Tuning a minibinder against a DUF2283 protein

The starting design was a helical minibinder of 88 residues, and it had no well-defined position on its target, a DUF2283 domain-containing protein.

Target sequence: MNDEIKNYEYEDDLDILYINNNPTKQKPISNLVAGNFVIDIGETGKVLGVEIDCASKIFNFPSEQLKNLQTAKVQVMKIGNMLTLGIIITTKMKEHSFQFAIQQESNQTNKIPIASC

Starting binder: SLEEEIDRRKFAQKKMFANRLVERMYKFVAKVKADKSLSKEEKEKKKDDFYQKFLKRLKRHLQKLKSEKDKQEIKDQLKKNWKEILAQ

The predicted pose of the binder on its target:
């Protein structure tokens, strides 16, 4: 039996999806803004959460399906100064995977998709 | 100093995020005003609900700033923007 404490929130009027990756409730100390992404960074450099503005456009996904998300997860991989976010969401019992690469210590903050809504 | 430069970058990023939200405020209010299927009361409720969701997002973004003055500056500016939008 899965005791689902929801670690995500979708604001349909704003089209913003937030995914919490902070089960230990580490204190956030900064964030990284990259295109439509705001990434919460903790004291140990850990990604505590990811916010996606205009999420329906970024995922190419109807906002009605994002309103009815069943699960949402973020997986993080750091290779050098590249931060790779794997975002995994389940809608209508189907799993969808997306990957985004973000350069952490560069003036190249526009290497990811940018969408307007 | 380096620490001061980092703090100024964090503040600038928060301002940029806030500015994107103001653009969303304009679009949302225009959409609600144009919706002939909504009563006056329904329009007011939708705008209030939107503002509360907006405040919730703002609080999350601001909690990482150390300066309460900086937090309040952003909050005050966005509250002013909202009042201006509603007055149109």
């Amino acid at each position: 039996m899965n005791d689902e404490i929801k670690n995500y929130e979708y604001e349909d009027d704003l089209d913003i999806l937030y995914i919490n990756n902070n089960p230990t409730k580490q204190k956030p100390i900064s964030n990284l803004v990259a295109g439509n992404f705001v990434i919460d960074i903790g004291e140990t450099g850990k990604v505590l959460g990811v916010e996606i503005d205009c999420a329906s456009k970024i995922f190419n996904f109807p906002s009605e399906q994002l309103k009815n998300l069943q699960t949402a997860k973020v997986q993080v991989m750091k290779i050098g100064n590249m931060l790779t976010l794997g975002i995994i969401i389940t809608t209508k019992m189907k799993e969808h995977s997306f990957q985004f690469a973000i350069q952490q210590e560069s003036n190249q903050t526009n290497k990811i998709p940018i969408a307007s809504c | 100093s380096l620490e001061e430069e980092i703090d100024r970058r964090k503040f600038a990023q928060k301002k940029m995020f806030a500015n994107r939200l103001v653009e969303r405020m304009y679009k949302f209010v225009a959409k609600v005003k144009a919706d002939k299927s909504l009563s006056k009361e329904e329009k007011e409720k939708k705008k209030d609900d939107f503002y509360q969701k907006f405040l919730k997002r703002l609080k999350r973004h601001l909690q990482k700033l150390k300066s309460e003055k900086d937090k309040q500056e952003i909050k005050d500016q966005l509250k002013k923007n909202w009042k201006e939008i509603l007055a149109q």

Every structure here, and every verdict on whether a mutation helped, hurt or made no difference, was computed rather than measured. Each mutant was made from and compared with the best design so far, called the template.

The first mutation, R20→N in helix 1, left an about equally good binder in the prediction. It traded a long, positive side chain for a short, neutral amide. Neither version could be placed reliably on the target, so there were no contacts to compare, and the starting design remained the template.

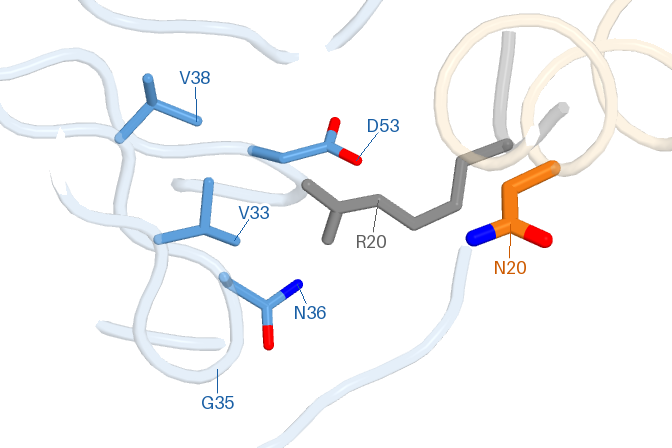
R20→N, with the old side chain in gray, the new one in orange and target residues V33, G35, N36, V38 and D53 in blue. Each close-up shows one of several predicted models, with close polar atoms joined by dashes; the text goes by what most predictions agree on, which may be fewer bonds.

Predicted binding after R60→I, in helix 2, was about the same. A branched hydrocarbon in place of arginine still left the binder's position uncertain, and the mutation was dropped.

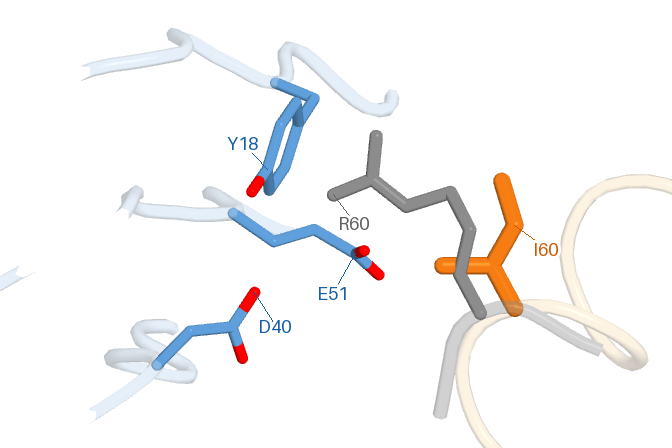
R60→I, shown with target residues Y18, D40 and E51.

Following K64→V, also in helix 2, the modelled complex was far more stable. The binder now took a definite position, with V64 resting against target P28, I29 and S30, where a loop meets a strand. A compact, uncharged side chain probably suits that proline and isoleucine surface better than a long, charged lysine. This mutant became the template.

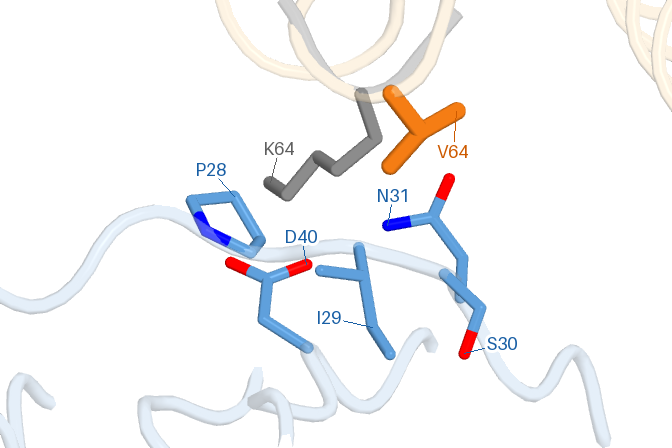
K64→V beside target residues P28, I29, S30, N31 and D40.

Computed affinity after R24→K and K53→A stood about level with the template's. K24 kept the arginine's hydrogen bond to the target's L14 backbone and its salt bridge to target D53, and added contact with I16. Binder A53 still touched target E11 but gave up salt bridges to D12 and D13, which suggests these were dispensable or compensated. Neither mutation was kept.

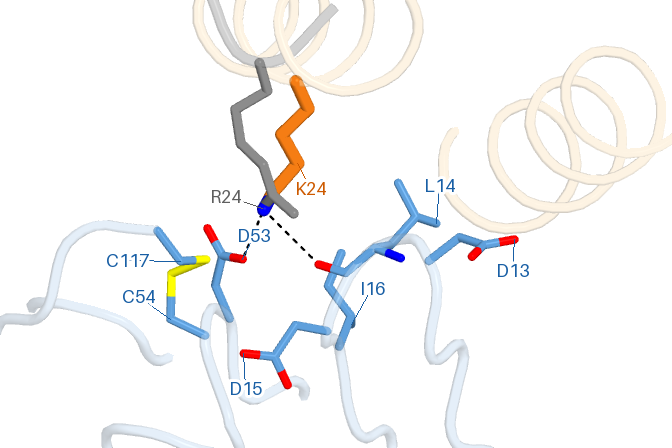
R24→K with target residues including L14, I16 and D53.

Q63→W, in helix 2, made for a weaker predicted binder. Both side chains lay against target P28, so the large ring found no new partner. Elsewhere, binder K53 gained a salt bridge to target E11 and binder F54 lost touch with target L14. Bulk may have been the trouble, though the contacts do not settle it.

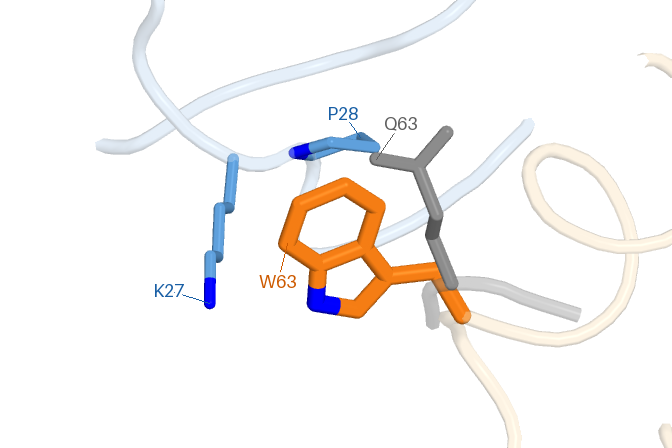
Q63→W next to target residues K27 and P28.

Binding after K14→R, in helix 1, was predicted to be far weaker. Locally the swap looked harmless, since arginine kept the hydrogen bond to target N31 and also reached V33. But binder K10 lost its hydrogen bond to the target's I29 backbone, and binder H61 and V64 lost their packing against target E51 and P28, respectively. Accommodating the broader tip of arginine may have shifted the whole binder.

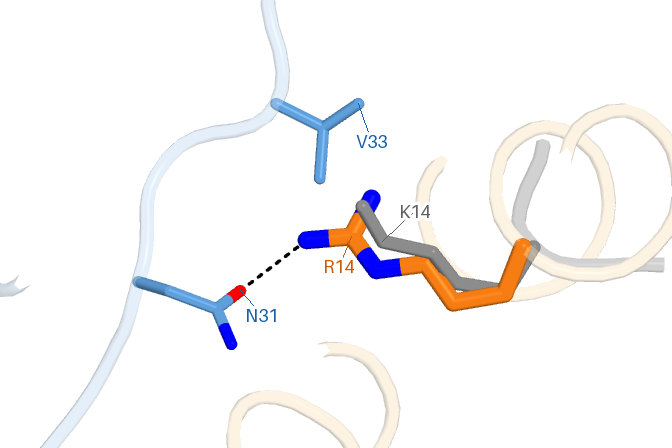
K14→R with target residues N31 and V33, the old binder laid onto the new pose.

Following Q63→L, the computed complex was about equally stable. Leucine leaned on target P28 just as glutamine had, and no other contacts changed. The position seemed to accept a medium-sized side chain, polar or not, more readily than tryptophan. The template kept Q63.

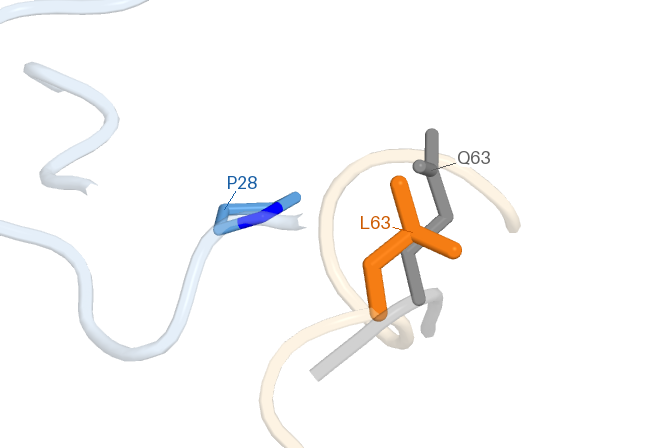
Q63→L beside target residue P28.

Predicted affinity after R57→N and V64→H, both in helix 2, fell below the template's. R57 had lain against target I16 and E51 and formed salt bridges with E51 and D53, whereas N57 touched only target L14. H64 kept target P28 and S30, added N31 and hydrogen-bonded to D40, but lost I29, whose backbone also lost its bond to binder K10. Either mutation could have been responsible.

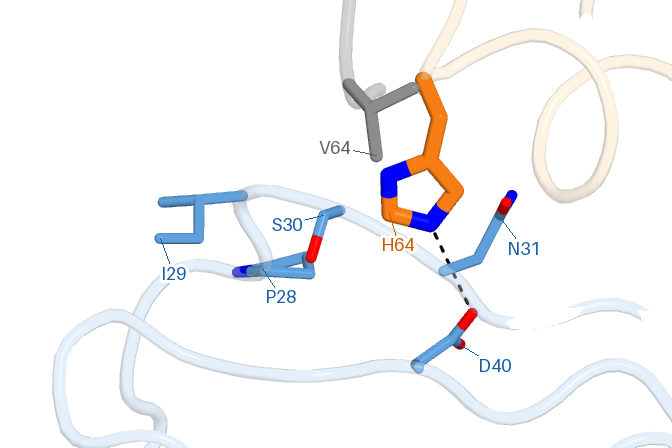
V64→H among target residues P28, I29, S30, N31 and D40.

R24→K together with F54→A produced a far stronger predicted binder. K24 held on to the target's L14 backbone and D53, and now also packed against L14, which the small A54 in helix 2 only grazed. Along helix 1, binder Q13, R20 and K27 gained contacts with target V33, D53 and C117, respectively, while binder R57 lost its bridge to D53.

Taking the phenylalanine ring off target L14 may have let helix 1 settle closer. R24→K had brought no gain alongside K53→A, but F54→A was never tested alone, so the credit belongs to the pair. Both entered the template.

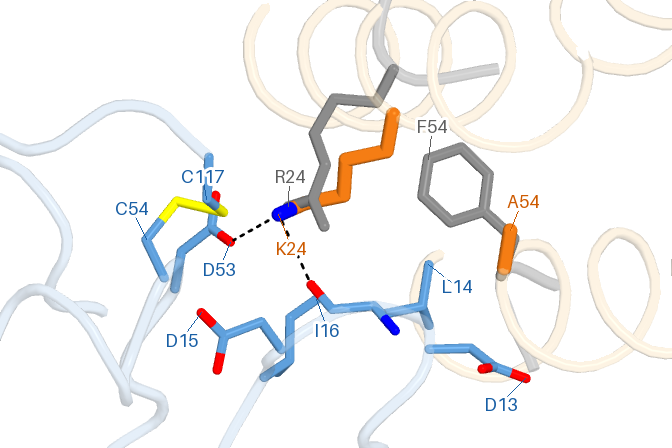
R24→K and F54→A with target residues including D13, L14, I16, D53 and C117.

Modelled binding after K14→Q and F17→L, both in helix 1, was stronger. Q14 preserved the hydrogen bond to target N31 without a charge. F17 had only brushed target I16 and E51, while L17 nestled against V33 and V38, two strand valines that are natural partners for leucine. That match may have outweighed losses such as the bridge from binder R20 to target D53, although the two mutations were not separated. Both were carried forward.

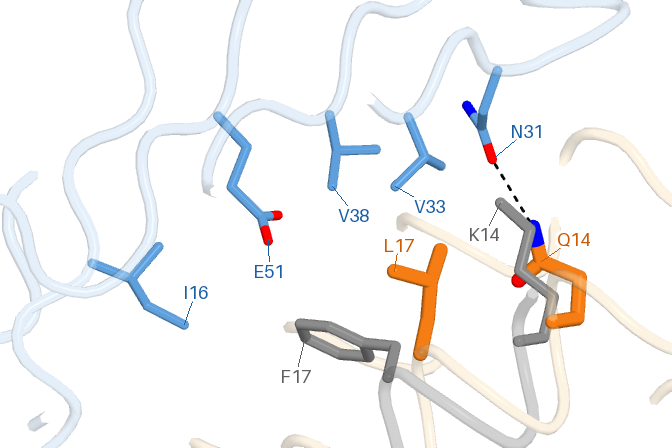
F17→L and K14→Q with target residues I16, N31, V33, V38 and E51.

Following R60→K and H61→R, the predicted complex was about as stable as before. Position 60 exchanged packing against target Y18 for a salt bridge to E9. Position 61 exchanged a hydrogen bond and packing with target E51 for a salt bridge to the same residue. The new charge pairs apparently repaid only what was lost, and the template stood.

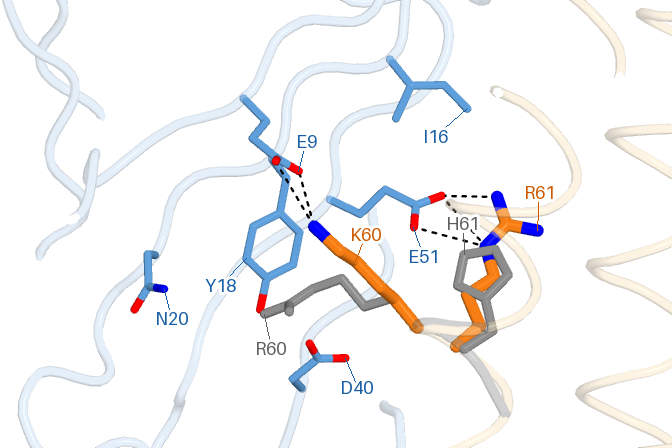
H61→R and R60→K with target residues including E9, Y18 and E51.

Computed affinity after L17→W and K53→L stood below the template's. W17 kept target V38 and gained packing and a hydrogen bond with E51, but let go of V33. Binder L53 lost the lysine's salt bridge to target D13 and scarcely reached E11 and L14. Tryptophan may fit the valine pair poorly, though the loss at the acidic loop could also have mattered.

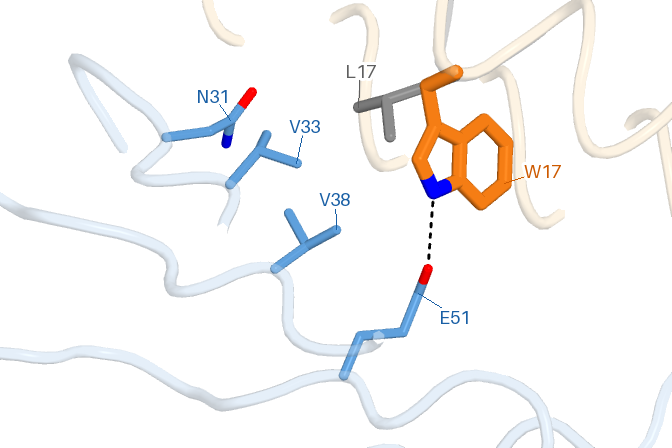
L17→W with target residues N31, V33, V38 and E51.

K27→I, in the binder's first helix, left it about equally good by prediction. The lysine had rested on C117, the target's last residue, which isoleucine hardly met, while binder R57 picked up target Y18. The terminal contact seemed to count for little. The template was unchanged.

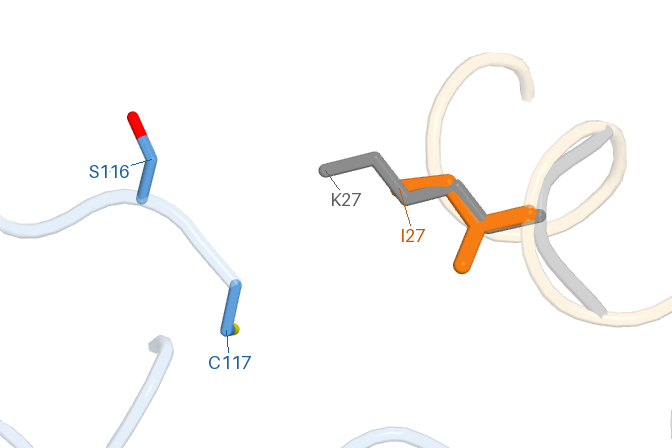
Binder K27→I near target residues S116 and C117.

Expected binding after F28→R and K53→N was about the same. R28, in helix 1, largely lost the phenylalanine's contact with target D13. Binder N53 replaced the salt bridge to D13 with a hydrogen bond and touched target E11 and L14. Binder R57 also rearranged, gaining bonds to target E11 and the backbones of E9 and I16. These trades may have cancelled out, and neither mutation was kept.

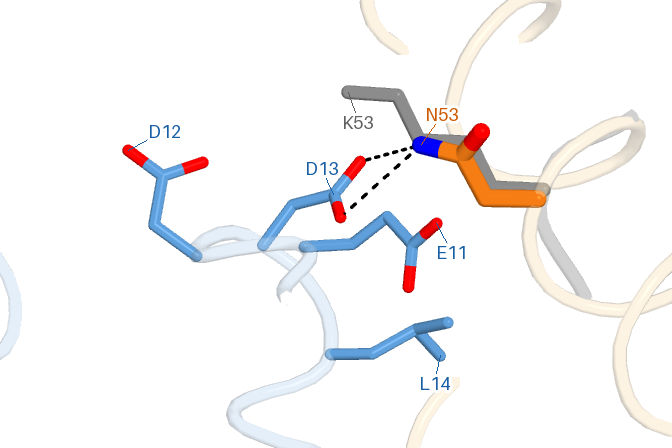
K53→N beside target residues E11, D12, D13 and L14.

Following R57→N alone, the modelled complex was about equally stable. Salt bridges to target E9 and E51 and packing against I16 and E51 gave way to a hydrogen bond with E51. Binder R60 formed a new bridge to E51, perhaps compensating. This points to V64→H as the likelier cause of the earlier pair's decline, although the template had changed in between. R57 stayed.

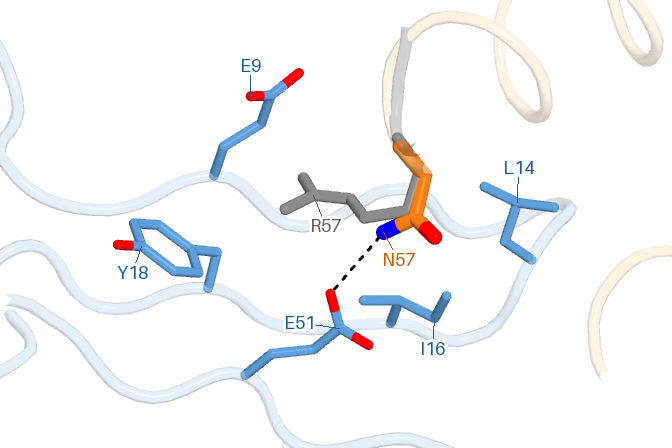
R57→N with target residues E9, L14, I16, Y18 and E51.

Predicted affinity after R60→A remained about level with the template's. Alanine gave up the contact with target Y18 and found no lasting replacement, so that contact probably contributed little. The template retained its arginine.

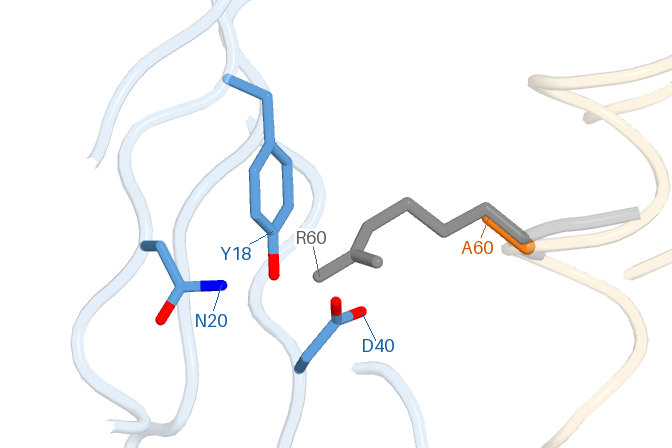
R60→A near target residues Y18, N20 and D40.

K53→H gave a binder predicted to be about as good, and it was not adopted. Much like asparagine, histidine hydrogen-bonded to target D13 in place of the salt bridge, and it lay against E11, D13 and L14. Binder R57 again shifted toward target E11. This acidic stretch did not appear to require a full positive charge at binder position 53.

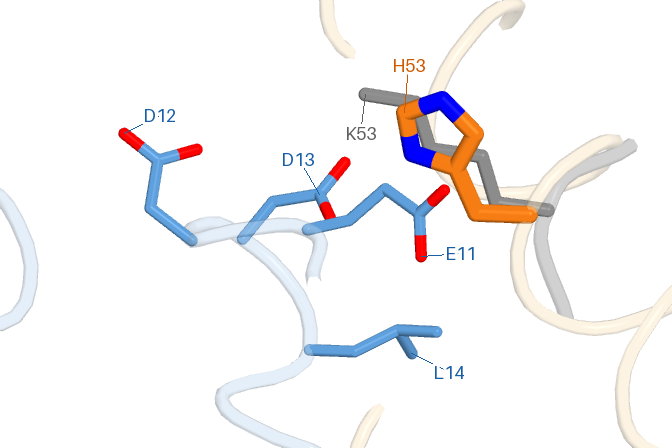
K53→H beside target residues E11, D12, D13 and L14.

Computed binding after E3→Q and V64→T was about the same, and neither was kept. Position 3, early in helix 1, had no persistent contact with the target in either form. T64 sat against target P28, I29 and S30 as valine had. The two side chains share a small, branched shape, which suggests that fit mattered more here than being wholly nonpolar.

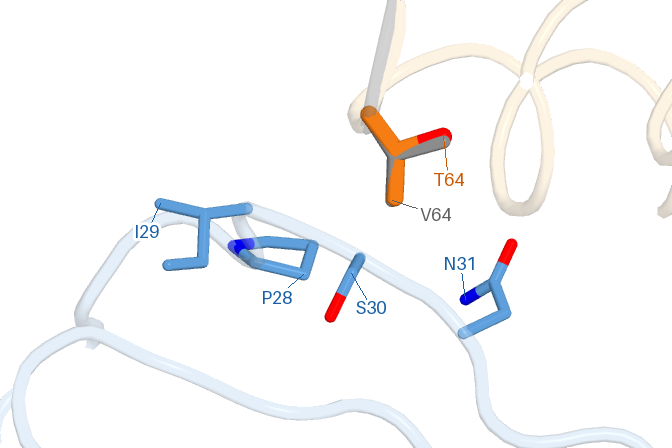
V64→T with target residues P28, I29, S30 and N31.

The best design overall carried K14→Q, F17→L, R24→K, F54→A and K64→V. It was predicted to bind far better than the start, with a well-defined interface.

Final binder: SLEEEIDRRKFAQQKMLANRLVEKMYKFVAKVKADKSLSKEEKEKKKDDFYQKALKRLKRHLQVLKSEKDKQEIKDQLKKNWKEILAQ

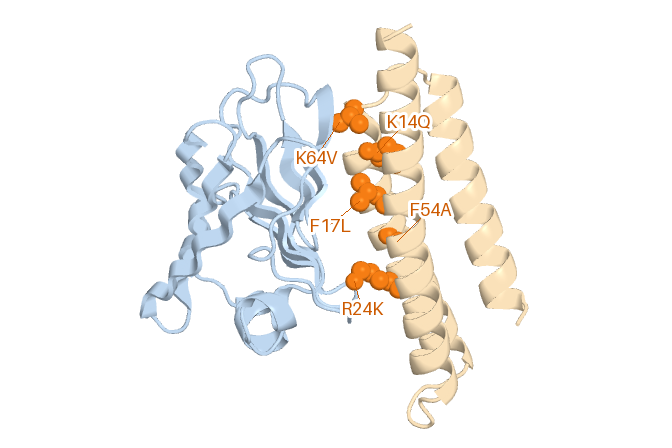
The whole final complex, with the target in pale blue, the binder in pale orange and side chains that differ from the start as orange spheres.

Against this target, the predictions favor compact side chains on the nonpolar patches. The clearest case is binder position 64, where valine or threonine fits target P28, I29 and S30. Leucine at 17, against target V33 and V38, is favored together with glutamine at 14, which hydrogen-bonds to target N31. Lysine at 24, linking the target's L14 backbone and D53, is favored together with alanine at 54, which probably leaves room around L14.

The target's acidic E9, E11, D13 and E51 are met by binder positions 53, 57 and 61, where the predictions accept either positive or hydrogen-bonding side chains, and extra salt bridges brought no clear reward. Binder positions 27 and 60 also look forgiving, and 63 takes glutamine or leucine. The choices to avoid are lysine at 64, arginine at 14 and tryptophan at 63. Histidine at 64, tryptophan at 17 and leucine at 53 are suspect too, though each was seen only alongside another mutation.